Target, nicotinamide-nucleotide adenylyltransferase from a Candidatus Aenigmatarchaeota archaeon: MKALFIGRFQPFHKGHLHAIKRAMKKFDLTVAIGSSDKSNTKSNPFSFEERKRMIEACLGDKVKIIDAEDKRTDEEWAESLMKKAEFDVVITGSEWIKKCFKNKKEILDPDFLEPKKYNGTRIREMIAKGKKWEHLVPPQVRKIIREIDGEKRIKELYEGD

Starting binder, a nanobody: QVQLQESGGGLVQAGGSLRLSCAASGRIDDDFTMGWFRQAPGKEREFVTAIRWSGGSTNYADSVKGRFTISRDNAKNTAYLQMNSLKPEDTAVYYCAGLDAFGGPSFDEVDYWGQGTQVTVSS

Structure prediction before any mutation:
Amino acid sequence: MKALFIGRFQPFHKGHLHAIKRAMKKFDLTVAIGSSDKSNTKSNPFSFEERKRMIEACLGDKVKIIDAEDKRTDEEWAESLMKKAEFDVVITGSEWIKKCFKNKKEILDPDFLEPKKYNGTRIREMIAKGKKWEHLVPPQVRKIIREIDGEKRIKELYEGD
Amino acid sequence: QVQLQESGGGLVQAGGSLRLSCAASGRIDDDFTMGWFRQAPGKEREFVTAIRWSGGSTNYADSVKGRFTISRDNAKNTAYLQMNSLKPEDTAVYYCAGLDAFGGPSFDEVDYWGQGTQVTVSS
Repeated sequence: MKALFIGRFQPFHKGHLHAIKRAMKKFDLTVAIGSSDKSNTKSNPFSFEERKRMIEACLGDKVKIIDAEDKRTDEEWAESLMKKAEFDVVITGSEWIKKCFKNKKEILDPDFLEPKKYNGTRIREMIAKGKKWEHLVPPQVRKIIREIDGEKRIKELYEGD
Repeated sequence: QVQLQESGGGLVQAGGSLRLSCAASGRIDDDFTMGWFRQAPGKEREFVTAIRWSGGSTNYADSVKGRFTISRDNAKNTAYLQMNSLKPEDTAVYYCAGLDAFGGPSFDEVDYWGQGTQVTVSS
């Protein structure tokens, strides 16, 4: 069976990697990077290409990666994904995304590792405050964030306003 | 930066109504989605409802459809949750949640949380 795993990955972290690896054991997996058209904001600091690079650095070519741009309607959003990939199952924790695929696809919750510890908002906040964050992401992601000056970017975005 | 300030809540008898408010301070985009989660004692936090800032599209958990209505006032950057026909099982702490992304808030992707407000529905 083919599955679509949907997330923002801002940034890609150990919780994501855990859930994706478990899904890969059961499914032919495609990963959709949500809000792919957003970058350089407090909530969405990394571009689609940066997030794709983070995932590829951890998983290589073992998963297909597609973009999921925000759309004005649920219908447009769901149709855009069904055009980009074949899937029978959608893996998401978002009730809104579940609504988009209700009666169209089978829906499963992701098996996230310790979601209170491993979540993007917490990681971004820790980076902004100069707290230790490196243990929350895979080593390959840590390396990429440093290469692109991601810590500086996030700190500046939190200081902006 | 966006901060969410909740108000409303309280004690009400079964069949009664309450209205919650969630005011966002700071800049929010048209793609912003705001809503509520709730957490009953000893249970996991669960999705209740959400509204897209642009266009006003809504989503409701099955358990609240027909009884709860979410709305927004863009001029005040405020979302409202009208809760009618309240049941004892609606007793929970209600948390306002916001996300700067399509897909609305979920347990693993919430950009902003409110402080929570207690709703208690007596028999």

The binder's CDR3 loop reaches across a mixed site containing basic target residues R8 and R124, acidic D70 and aromatic W77. CDR1 and CDR2 side chains gather around target W96. Numbering is sequential along each chain and follows no antibody scheme. All structures and binding effects here are computed, not measured, and could be mistaken.

## Mutant 1

Q: Are R52G, S54Y and E109I likely to make the binder stickier?

A: No, likely far less sticky. No reliable bound arrangement emerges. Losing R52's packing against target W96 and E109's salt bridge to target R8 may both contribute.

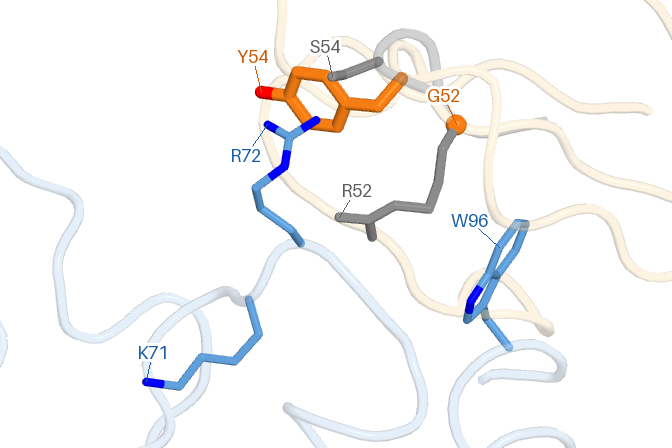
S54Y and R52G overlaid on the earlier pose near target K71, R72 and W96, with old side chains gray, new ones orange and target residues blue. Throughout, dashed lines are the polar contacts of just the one model drawn; the text counts only contacts that most of the models share.

## Mutant 2

Q: How do G55S, L99V and P105F alter the interaction?

A: It is predicted to be greatly enhanced, and this becomes the parent sequence. F105 gains a backbone hydrogen bond to target S94, while binder F102 adds packing against target K71, R72 and T73. Positions 55 and 99 still make little or no contact. Removing proline may let CDR3 settle better, though no replacement is tested alone.

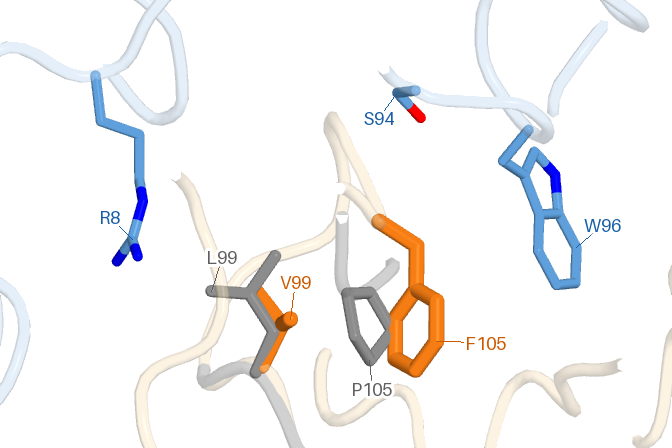
P105F and L99V with target R8, S94 and W96.

## Mutant 3

Q: Which direction does binding move with R52W, T58V and F102T?

A: Sharply downward, by prediction. W52 forfeits a salt bridge to target D74. The smaller T102 adds a hydrogen bond to target D70 but no longer covers target K71 through D74. V58 keeps the backbone bond to target K99.

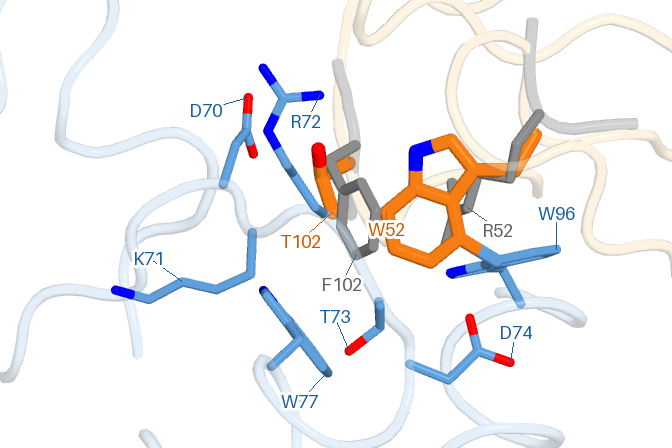
F102T and R52W with target D70 through D74, W77 and W96.

## Mutant 4

Q: Would G104R be preferred over the parent sequence?

A: No, the parent is predicted to bind far better. Where glycine makes little contact, arginine bonds to target S35 and D70, but binder D31, A101 and F102 each lose some packing. The long side chain may displace its neighbours.

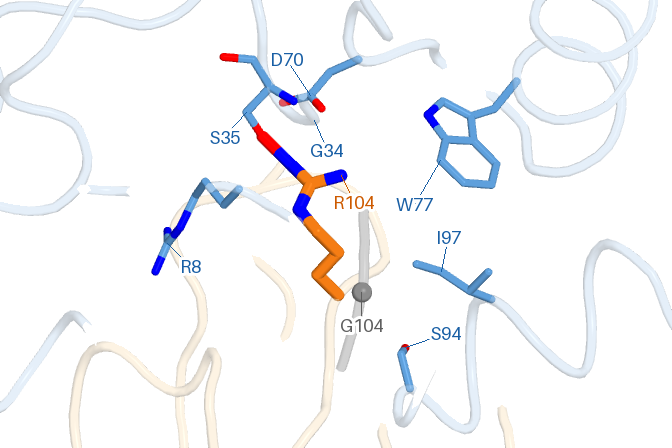
G104R with target G34, S35, D70 and I97.

## Mutant 5

Q: If built, would a mutant with N59F, F107L and D111L beat the parent sequence?

A: Probably not; it would fall far short. L111 cannot keep the salt bridges to target R8 and R124, L107 leaves target P115 and K116, and F59 loses a hydrogen bond to target E95's backbone. The binder also shifts.

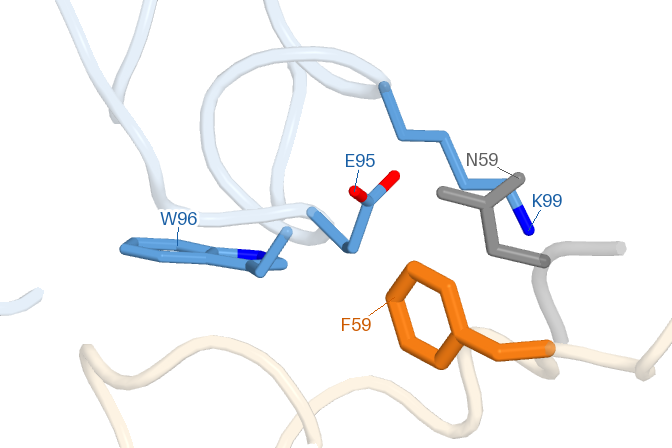
N59F with target E95, W96 and K99.

## Mutant 6

Q: Are N59H, D108L and D111E likely to make the binder stickier?

A: No, likely much less sticky. H59 loses the bond to target E95, and binder F102 loses some packing. Yet E111 retains the salt bridges and L108 adds contact with target P115, so the size of the drop is hard to explain.

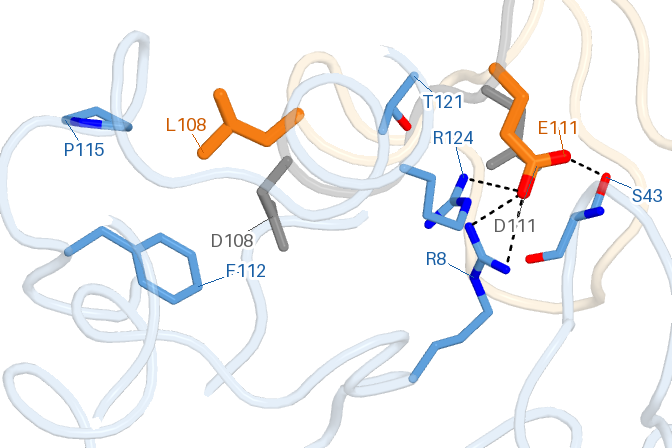
D111E and D108L with target R8, F112, P115 and R124.

## Mutant 7

Q: How does G103R alter the interaction?

A: The modelled interaction is enhanced, and G103R joins the parent sequence. Glycine only grazes the surface, whereas arginine forms salt bridges to target D70 and D74, bonds to target K71's backbone and lies against target W77 and W96. Acids beside aromatic rings appear to suit its charged tip and long stem. Binder F102 moves toward target G7, R8 and G34.

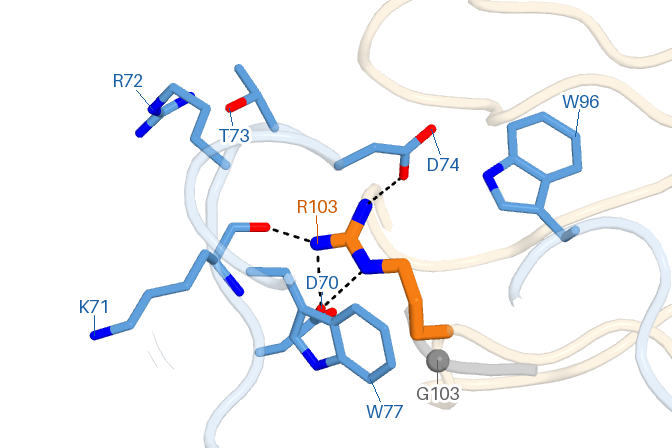
G103R with target D70, K71, D74, W77 and W96.

## Mutant 8

Q: Which direction does binding move with F102R, G104H and V110I?

A: Upward, by prediction, and all three enter the parent sequence. R102 bonds to target R72's backbone, away from phenylalanine's spot beside target R8. H104 now rests on target R8 and I97, and I110 keeps the backbone bond to target T121. The replacements at 102 and 104 may cooperate, one making room for the other.

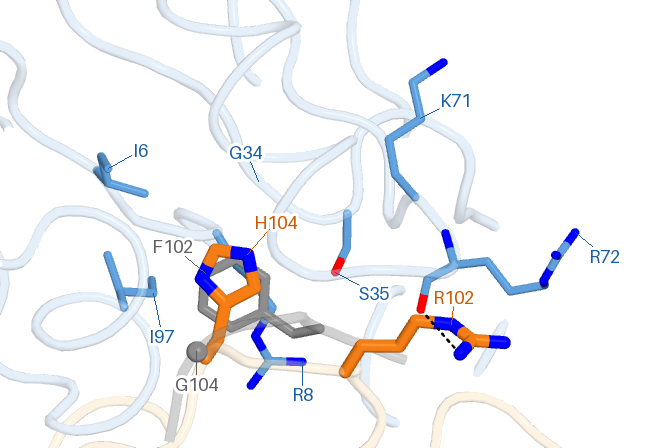
F102R and G104H near target R8, R72 and I97, with the old binder overlaid on the new pose.

## Mutant 9

Q: Would E109F be preferred over the parent sequence?

A: No, the parent is expected to bind far better. Glutamate holds target R8 through a salt bridge and hydrogen bonds, while phenylalanine merely leans on target G7 and R8. Packing apparently cannot replace that polar grip.

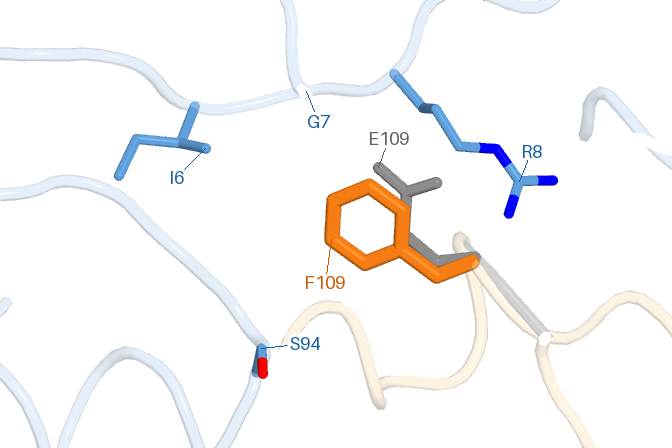
E109F with target I6, G7, R8 and S94.

## Mutant 10

Q: If built, would a mutant with R103F, H104R and F105P beat the parent sequence?

A: Probably not; it would trail badly. R104 takes over R103's contacts with target D74, W77 and W96, while F103 turns to target R8. P105 keeps the bond to target S94, but binder D100 lets go of target S43. The rearranged loop seems to fit less well.

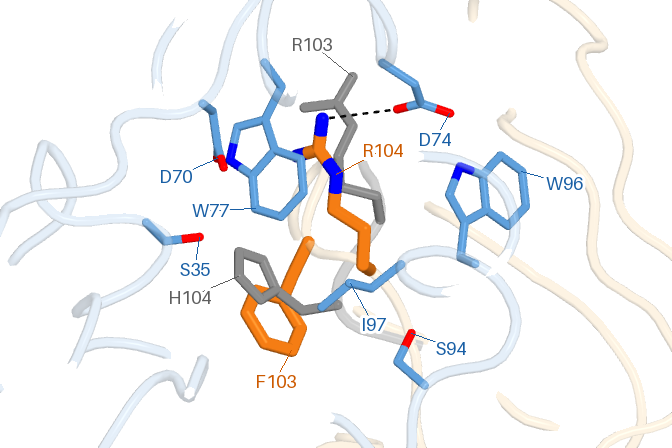
R103F and H104R near target D74, W77 and W96, with the old binder overlaid on the new pose.

## Mutant 11

Q: Are S57E, F105V and F107Y likely to make the binder stickier?

A: No, likely about unchanged, so the parent sequence stays. V105 preserves the backbone bond to target S94, and Y107 still covers target P115 and K116. E57 remains against target W96 but brings a like charge near target D74.

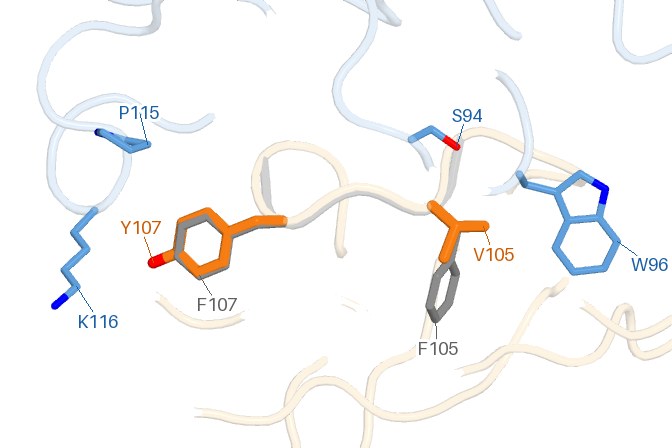
F105V and F107Y with target S94, W96, P115 and K116.

## Mutant 12

Q: How do D31S, R52K and R102L alter the interaction?

A: They leave the predicted interaction essentially unaltered and are not kept. K52 preserves arginine's contacts with target D74 and W96. S31 trades a salt bridge to target K38 for a hydrogen bond, and L102 touches target D70 instead of R72.

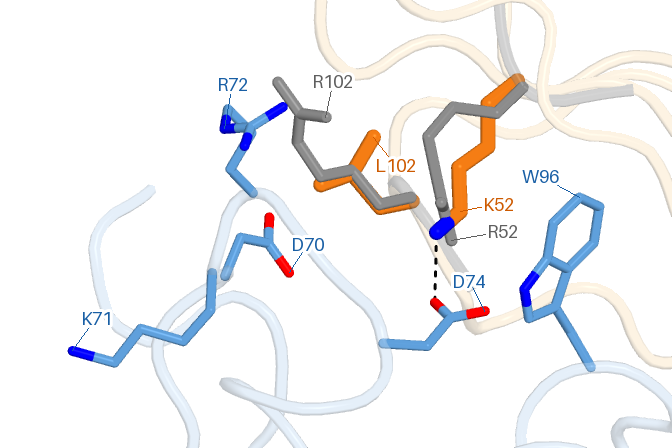
R102L and R52K with target D70, R72, D74 and W96.

## Mutant 13

Q: Which direction does binding move with H104F?

A: Nowhere; predicted binding stays about flat, and histidine remains. Phenylalanine keeps contact with target R8 and I97 and adds target I6, G7, G34 and W77. Either ring seems to fit, with no evident reward for extra packing.

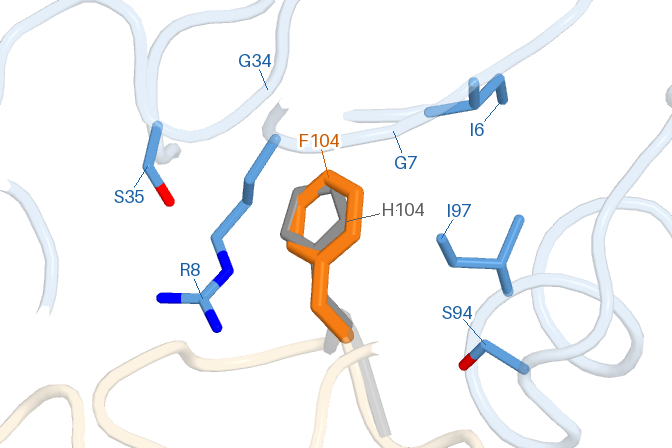
H104F with target I6, G7, R8, G34 and I97.

## Mutant 14

Q: Would a mutant with S57L, H104R and F105Y be preferred over the parent sequence?

A: No, the parent is predicted to bind far better. The mutant's placement is too uncertain to read contacts from. R104 is a suspect, given mutant 4.

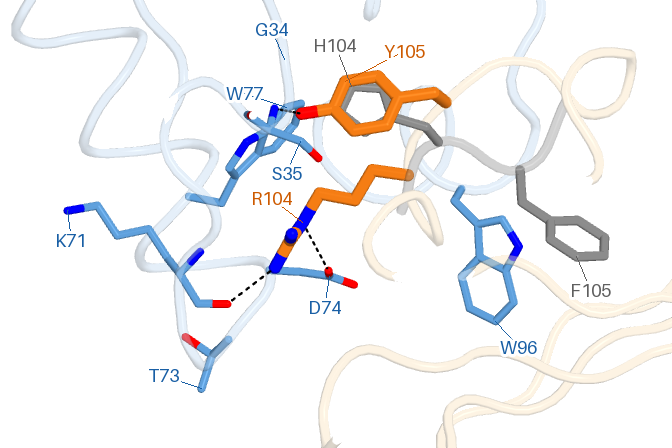
H104R and F105Y with target S35, D74, W77 and W96.

## Mutant 15

Q: If built, would H104W beat the parent sequence?

A: Probably not; it would fall far short. Tryptophan touches much the same surface as phenylalanine and adds a hydrogen bond to target S35, so contacts alone do not explain the loss. Its double ring may be too bulky.

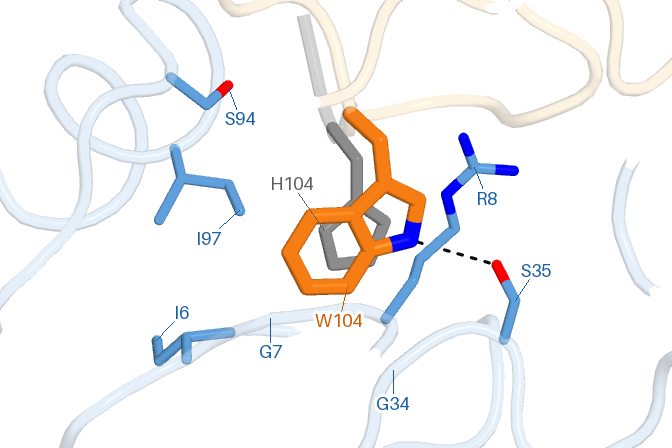
H104W with target I6, R8, G34, S35 and I97.

## Mutant 16

Q: Are D31A, D111P and Y112D likely to make the binder stickier?

A: No, likely far less sticky. A31 loses the salt bridge to target K38, P111 loses those to target R8 and R124, and D112 makes no lasting contact as the binder shifts. Since mutant 12 tolerates losing D31, position 111 is the likelier cause.

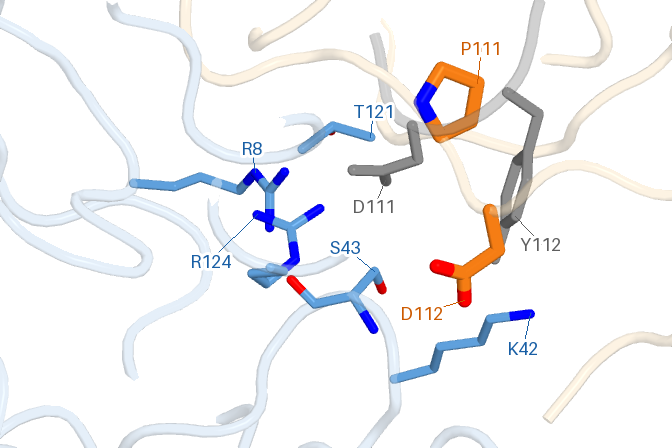
D111P and Y112D with target R8, S43, T121 and R124.

## Mutant 17

Q: How does A101S alter the interaction?

A: It leaves the computed interaction about the same, and alanine stays. Both residues only brush the target near its S35, and the added hydroxyl finds no steady partner there.

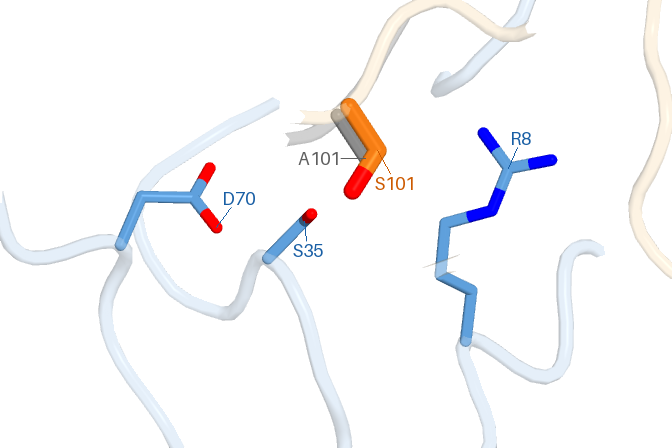
A101S with target R8, S35 and D70.

## Mutant 18

Q: Which direction does binding move with T33I, H104R and D111E?

A: Steeply downward, by prediction, with no dependable bound structure. In the parent, T33 meets target W96, H104 meets target R8 and I97, and D111 pairs with target R8 and R124. R104 is again suspect, but the effects cannot be separated.

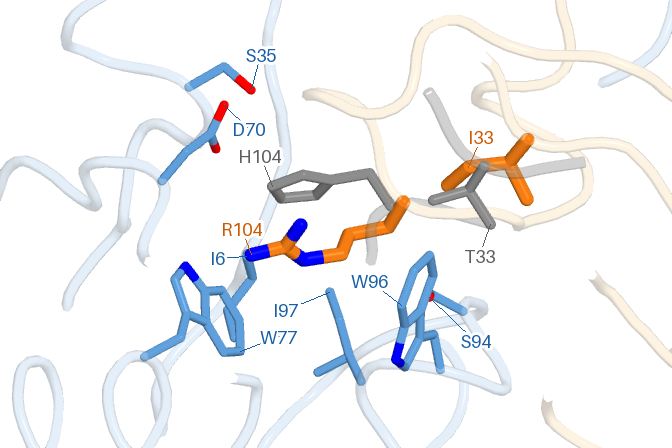
H104R and T33I with target D70, W77, W96 and I97.

## The resulting design

The best design is mutant 8, carrying G55S, L99V, F102R, G103R, G104H, P105F and V110I. It is predicted to bind far better than the start, with a confidently modelled interface.

Final sequence: QVQLQESGGGLVQAGGSLRLSCAASGRIDDDFTMGWFRQAPGKEREFVTAIRWSSGSTNYADSVKGRFTISRDNAKNTAYLQMNSLKPEDTAVYYCAGVDARRHFSFDEIDYWGQGTQVTVSS

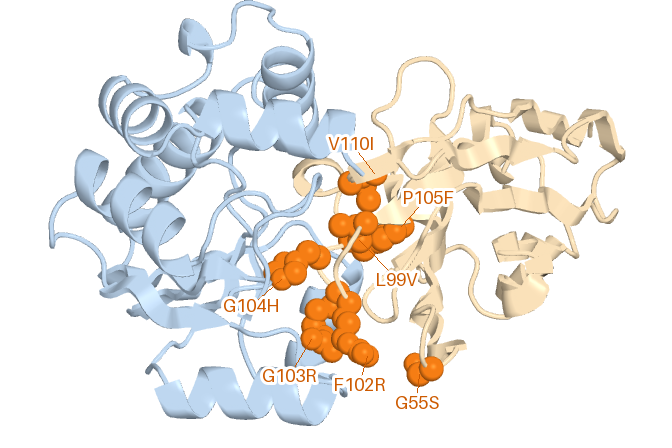
The final complex, with the target pale blue, the binder pale orange and side chains that differ from the start as orange spheres.

## What this target wants

The predictions favor an interface carried by CDR3, with charges matched locally. Binder R103 reaches target D74 while lying against target W77 and W96. Acidic binder E109 and D111 hold target R8, and D111 also pairs with target R124. Single replacements support the choices at 103 and 109, while the case for 111 rests on combined ones.

At binder position 104, the predictions favor a single ring, histidine or phenylalanine. Combined replacements also suggest a positive residue at 52 facing target D74, an aromatic at 107 against target P115 and K116, and a backbone at 105 placed to bond with target S94. Binder positions 31, 101 and 102 allow some variation.

The changes to avoid are arginine or tryptophan at 104 and loss of the acids at 109 and 111, even when the new side chain makes contacts of its own.